# Substitutions in a minibinder against an S-layer homology domain-containing protein

The target was the S-layer homology domain-containing protein from Acutalibacter sp. 1XD8-33.

Target sequence: MWFAGEVRYAVENGLMEGVGDRFLPNKATTRAELVTILHRLEGKPAPQESPSFTDVKAGSRFASQVQWAAENGIVRGYADGSFQPNREISRQEFAAIFYRYADYKNYDVDRGRSLDEFPDKSQVDAYAQVPLQWATDVGLITGSSGRLNGHTGPDGHHSPPVTDGRC

Starting binder sequence: SSNEENAEMIFEMTSEIIKSNPELGLRFVKAWRESAEEEGFPYSEKPLKALEKLAEEEIKKLKNQ

Folding the sequences together gives this model.
Amino acid sequence: MWFAGEVRYAVENGLMEGVGDRFLPNKATTRAELVTILHRLEGKPAPQESPSFTDVKAGSRFASQVQWAAENGIVRGYADGSFQPNREISRQEFAAIFYRYADYKNYDVDRGRSLDEFPDKSQVDAYAQVPLQWATDVGLITGSSGRLNGHTGPDGHHSPPVTDGRC
Amino acid sequence: SSNEENAEMIFEMTSEIIKSNPELGLRFVKAWRESAEEEGFPYSEKPLKALEKLAEEEIKKLKNQ
């Protein structure tokens, strides 16, 4: 797409120059950072409860944002009771969180496209099947190189699978 | 090189948000910059400015329809 080239140019210039202000080039986006962005987008609503994740203590840096997201069904954490706030987000994790955020906002999440055209569809974890069907249908994920790359993290390496079907 | 792919992924996804819903995309970009500044997590100003400009242009096109 023509504007995808403009986005790539801007990313490359920002990453290469290291210009300005507050950024460290090549920093991967984490789960807590995405949740923080969504929380601000919603006007920083106060959560109703204290966090219950083993690795997110009340009063800690991201506690309010994470608890807000959890109690509204935007994030679910992992089977071991952790949230993993500093985990670098994968494509399928991003799709799941953003799908649930769209649902929280009452956007249309009842649409989806079959993943059958992607040769790596069998690598997609169960929790991400519906979110990725939605994300590819609305154009959020375009299937770079003809693959979903659902486990692709910040360095192109395969992220460890999430076993609990929640994220 | 690992951060390049993640940065590329997130900006590509943000540009697709802008394409689908440019008002939401603009709000997302502004929330990203403000969150990064307030919480101290890093971000690339030039790419965010480019995304912001793209969203503003898409909003302007909708107003001209």

Every structure and binding outcome described here was predicted by computation, and none was measured.

Round 1. The substitutions E4V in helix 1 and A31E and A36S in helix 2 lowered predicted affinity. Binder E31 kept alanine's packing against target R40 and L41 and added a salt bridge to R40. However, the binder shifted, its E34 stopped packing against that arginine, and its S35 lost a hydrogen bond to it. The new glutamate may have competed with its neighbors for one partner. Binder V4 and S36 contributed little contact.

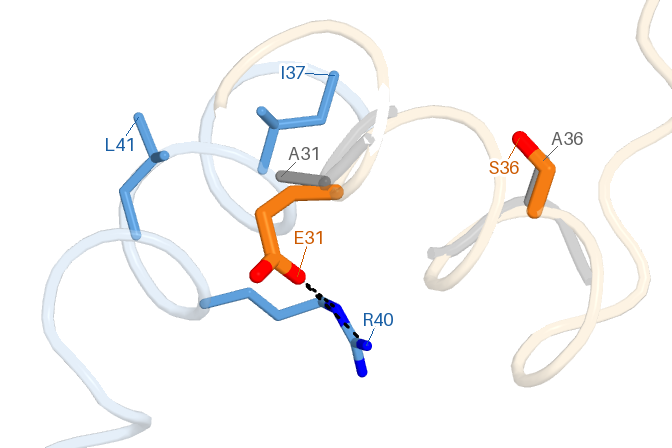
A31E and A36S are shown with target I37, R40 and L41, with old side chains gray, new ones orange and target residues blue. Each close-up shows one of several predicted models, with close polar atoms joined by dashes; only those that persist from model to model count as bonds in the text.

Round 2. With G40D and F41Y in the loop after helix 2, predicted affinity fell sharply. No reliable binding pose emerged. In the parent sequence, binder G40 had grazed target R61, while F41 had rested against target E33 and T36. The loop may have needed glycine's flexibility or lacked room for tyrosine's hydroxyl.

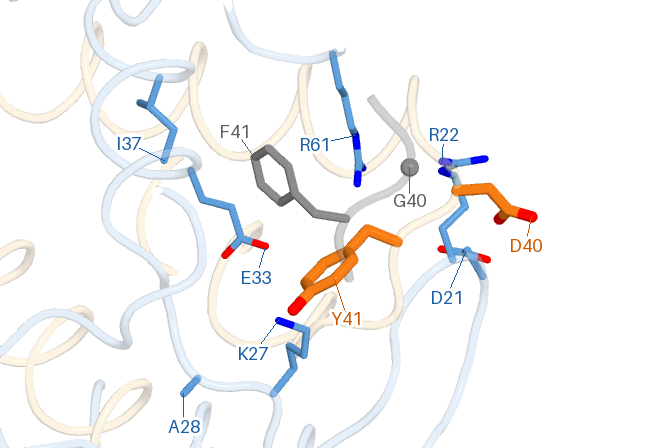
F41Y and G40D are overlaid on the earlier design's pose, near target K27, E33, I37 and R61.

Round 3. Combining N6F and M13I in helix 1 with A31L in helix 2 gave much lower predicted affinity. The variant could not be placed with confidence. Binder N6 had hydrogen-bonded to the backbone of target T29, which a phenylalanine side chain cannot do. Binder M13 had lain against target F94, L140 and I141, and A31 against target R40 and L41, where leucine may have been too bulky.

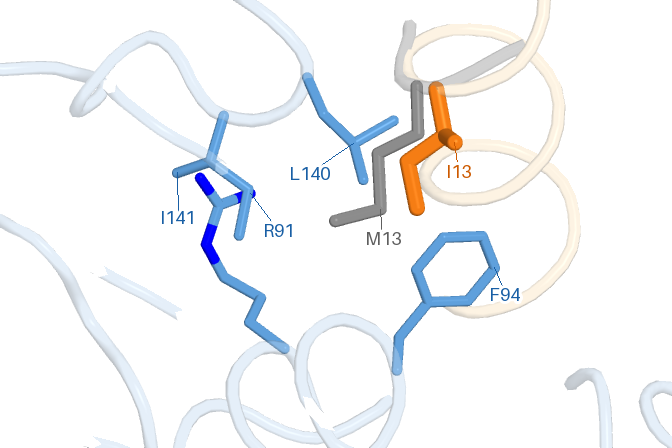
M13I is overlaid on the earlier design's pose, with target R91, F94, L140 and I141.

Round 4. E4Y in helix 1 and L51I in helix 3 reduced predicted affinity substantially. Binder Y4 only brushed target N26, and I51 lost leucine's contact with target V7. As the pose moved, binder F41 reached target I37, but binder I17 left target F98. Isoleucine branches closer to the backbone than leucine, so equal hydrophobicity may not have meant equal fit.

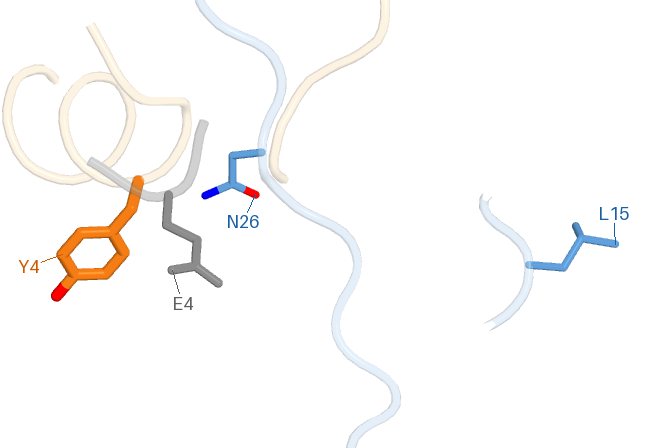
E4Y is shown with target L15 and N26.

Round 5. The loop substitutions F41K and P42I left predicted affinity far below that of the parent sequence. No dependable pose was found. Binder F41 had covered target E33 and T36, and P42 had leaned on target K27. Although lysine could in principle pair with target E33, this second setback involving position 41 suggested that the phenyl ring mattered.

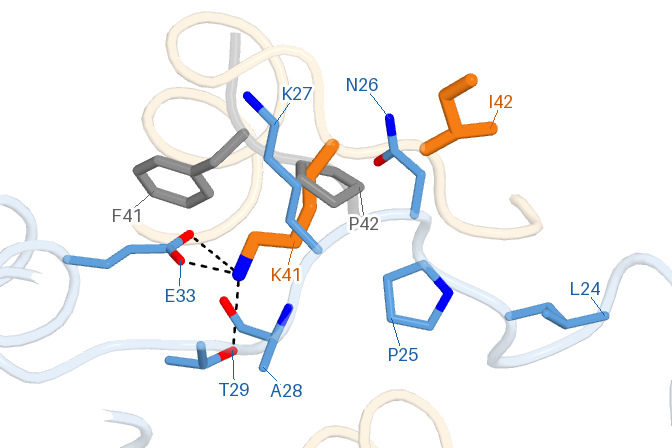
F41K and P42I are shown with target P25, N26, K27, A28 and E33.

Round 6. Predicted affinity was essentially unchanged by N3D and M13I, both in helix 1, and the parent sequence was retained. Binder D3 made firmer contact with target A28 but sat near the like-charged target E88. Binder I13 kept target F94 and I141 while exchanging L140 for F98. This hydrophobic patch apparently accepted isoleucine, making N6F or A31L the likelier liability in round 3.

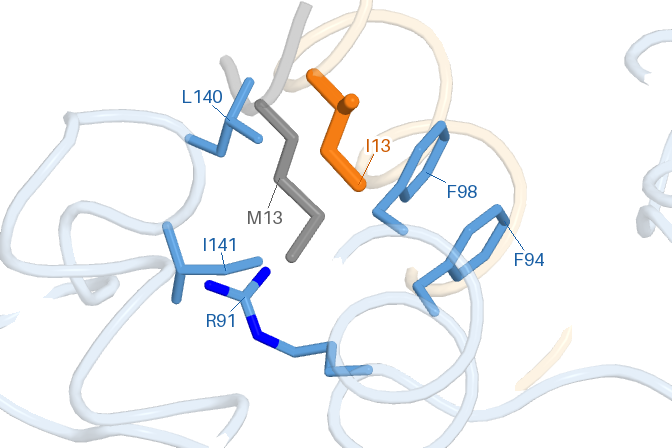
M13I is shown with target F94, F98, L140 and I141.

Round 7. A large drop in predicted affinity followed E12D in helix 1 and L51R in helix 3. The shorter binder D12 lost the salt bridge to target R8, and R51 gave up leucine's packing on target V7. In the shifted pose, binder N6 gained contact with target D155, but binder I10 left target F94. As in round 4, replacing L51 coincided with lost hydrophobic packing elsewhere.

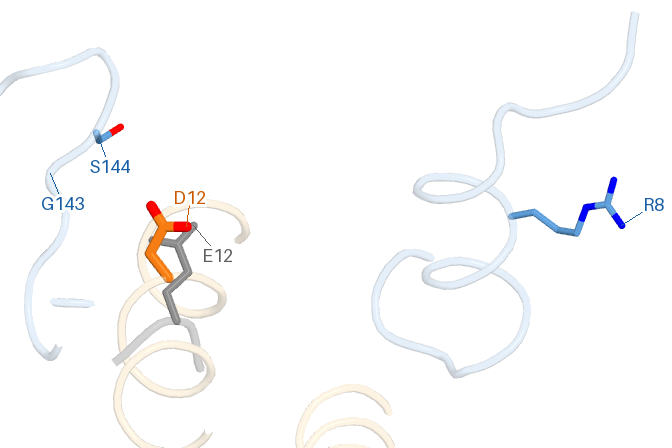
E12D is shown with target R8, G143 and S144.

Round 8. E16P in helix 1, E34K in helix 2 and S44N in the following loop made predicted affinity much lower. Binder P16 lost target T142, K34 could not preserve the salt bridge to target R40, and N44 lost target F23. The binder moved, its F11 meeting target V7 and M16 while its I10 left target F94. Both a helix-disrupting proline and a positive charge beside arginine were plausible causes.

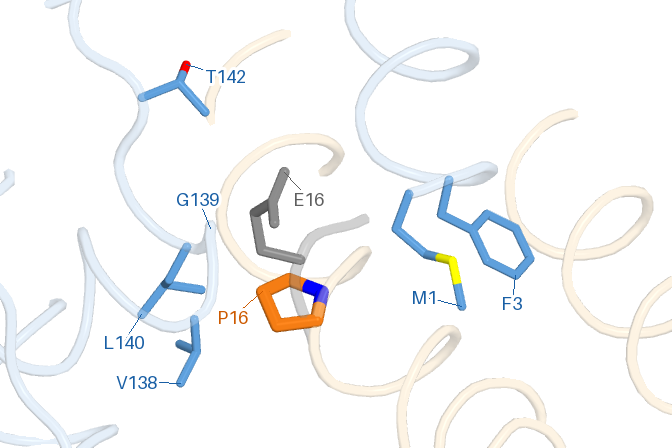
E16P is shown with target G139, L140 and T142.

Round 9. The variant carrying S2K in helix 1 and W32I in helix 2 had far lower predicted affinity. Binder position 2 made no persistent contact as either residue, and I32 still touched target I37, as tryptophan had. The pose shifted, but these contacts did not explain the loss.

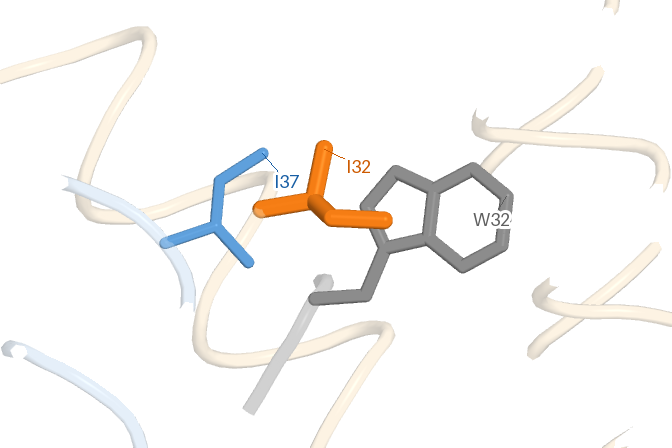
W32I is shown with target I37.

Round 10. E5Y and F11M, both in helix 1, made no appreciable difference to predicted affinity and were not kept. Binder Y5 spread across the target loop from T152 to D155, which glutamate had only grazed, while M11 lightly touched target V11. The pose also moved, and the extra contact brought no net benefit.

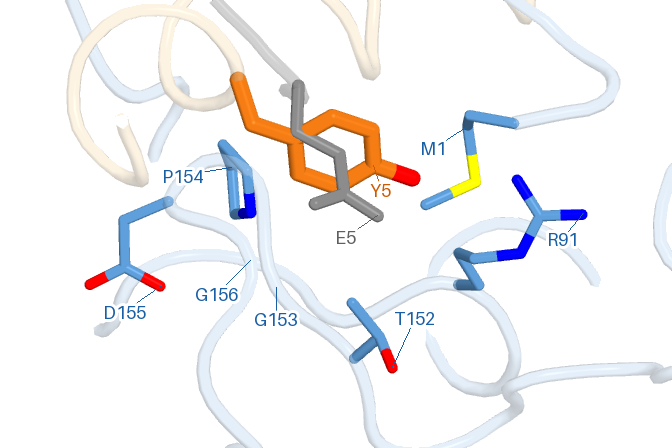
E5Y is shown with target T152, G153, P154 and D155.

Round 11. With N6S and S20A in helix 1 and A31S in helix 2, predicted affinity was much higher, and this variant became the parent sequence. Binder S31 kept its packing against target R40 and L41 and added hydrogen bonds to the backbone of target I37 and L41. A small hydroxyl plausibly suited a site where glutamate and leucine had accompanied losses. Binder S6 and A20 gave up hydrogen bonds to the backbone of target T29 and V138, respectively. The pose shifted too, bringing binder A7 onto target N26 and K27 and binder F11 onto target P25, so no substitution could be credited alone.

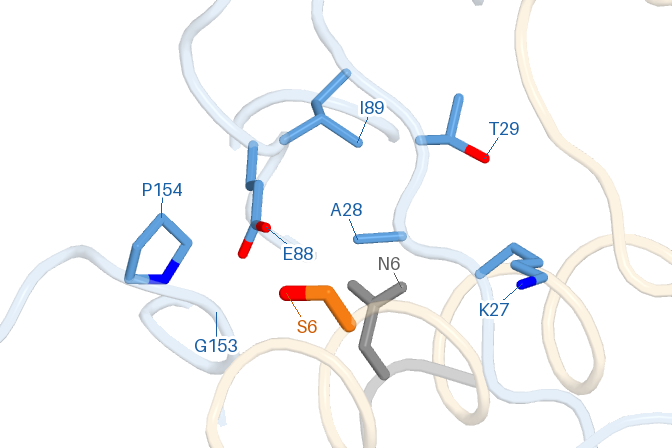
N6S is shown with target A28, T29, G153 and P154.

Round 12. E16L in helix 1 and L54G in helix 3 cut predicted affinity steeply. Binder L16 kept target L140 and added T142, but G54 had no side chain to replace leucine against target F3. The binder shifted, and its A7 and M9 lost packing. Glycine may have both removed a hydrophobic contact and loosened helix 3.

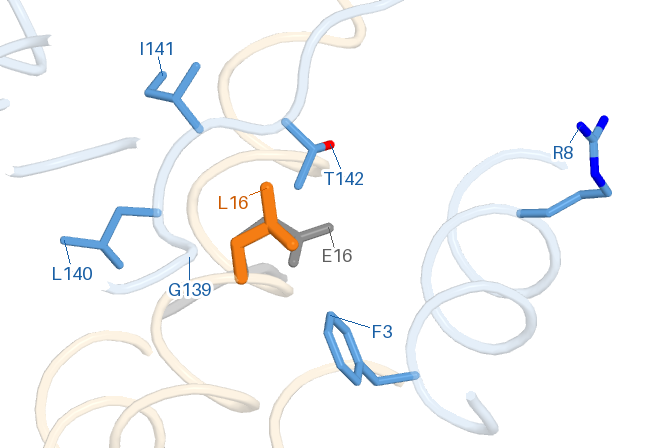
E16L is shown with target F3, L140 and T142.

Round 13. Predicted affinity rose with E4D in helix 1 and P47M in helix 3, and both were carried forward. Binder E4 had only skimmed target P25, whereas D4 packed against target L15 and formed a salt bridge with target R22. Binder M47 kept target P25 and traded L24 for F23, a ring that binder F11 now also touched. The shorter acid may have positioned its charge better, and flexible methionine may have fitted the aromatic surface.

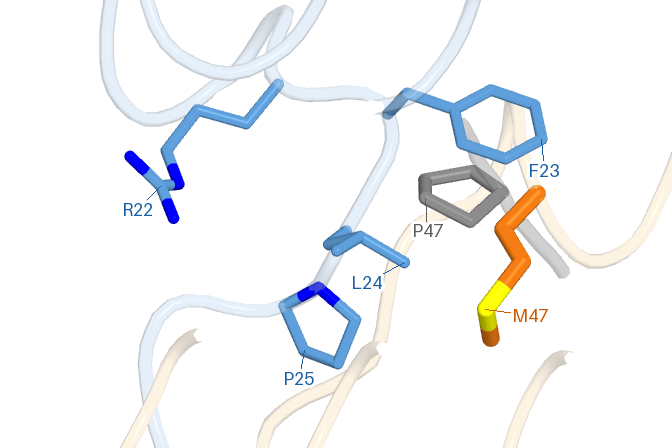
P47M is shown with target F23, L24 and P25.

Round 14. D4N in helix 1, together with S35T and E39G in helix 2, gave far lower predicted affinity. Binder N4 lost the salt bridge to target R22 and the packing on target L15. Binder G39 kept a backbone hydrogen bond to target R61 but lost the salt bridge, while T35 preserved serine's hydrogen bond to target R40. Removing acidic partners of target arginines seemed the likeliest cause.

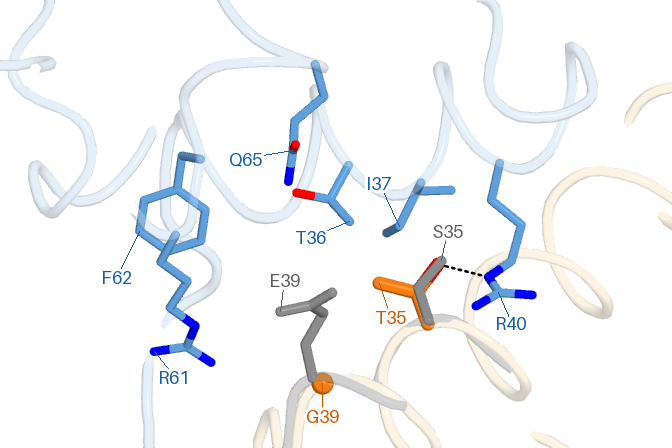
S35T and E39G are shown with target T36, I37, R40 and R61.

Round 15. N3D and S6N in helix 1 yielded higher predicted affinity and entered the parent sequence. Binder N6 kept serine's contact with target A28 and added hydrogen bonds to the backbone of target T29 and I89. Binder D3 moved its hydrogen bond from the backbone of target N26 to that of A28, despite lying near target E88. Since N3D had brought no net gain in round 6, the restored asparagine was the likelier contributor, which also suggested that N6S had not driven round 11.

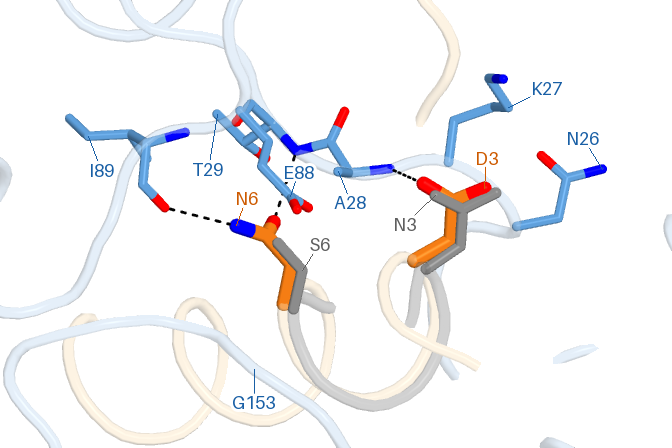
S6N and N3D are shown with target N26, A28, T29, E88 and I89.

Round 16. After W32M in helix 2 and P42G in the following loop, predicted affinity stayed about level, and neither was adopted. Binder M32 still packed against target I37, whereas G42 lost proline's contact with target K27. Elsewhere, binder F41 gained target F62 and binder D4 lost target L15. Neither tryptophan nor proline appeared indispensable in this sequence.

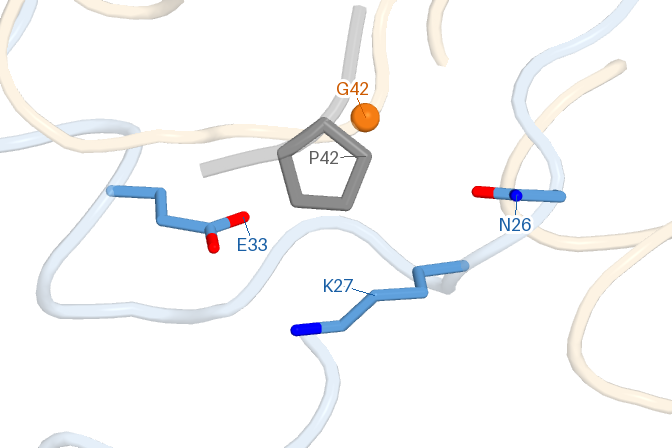
P42G is shown with target N26, K27 and E33.

The best design came from round 15. It differed from the start by N3D, E4D, S20A, A31S and P47M, and had much higher predicted affinity and a confidently modelled interface.

Final binder sequence: SSDDENAEMIFEMTSEIIKANPELGLRFVKSWRESAEEEGFPYSEKMLKALEKLAEEEIKKLKNQ

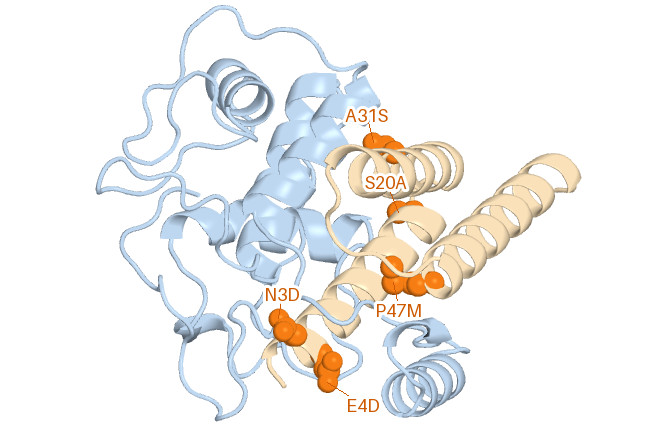
The whole final complex is shown with the target pale blue, the binder pale orange and side chains that differ from the start as orange spheres.

Overall, the predictions favored a hydrophobic center, with binder I10, M13, I17 and F28 covering a target surface that included I37, F94, F98 and I141. Of these positions, only 13 was varied, and it tolerated isoleucine. They also favored keeping binder F41 against target E33 and T36, with methionine at binder position 47 beside target F23 and P25.

Around this center, the predictions favored polar side chains able to reach the target backbone: binder N6 at target T29 and I89, and the small binder S31 at target I37 and L41. Acidic residues suited the target's arginines, with binder D4 facing R22, E12 facing R91, E34 and E38 facing R40, and E39 facing R61.

The predictions argued against removing or reversing those charges, placing larger residues at binder position 31, introducing proline or glycine into the helices, and replacing binder G40, F41, L51 or L54. Because every round combined substitutions, these preferences remained inferences about the individual positions.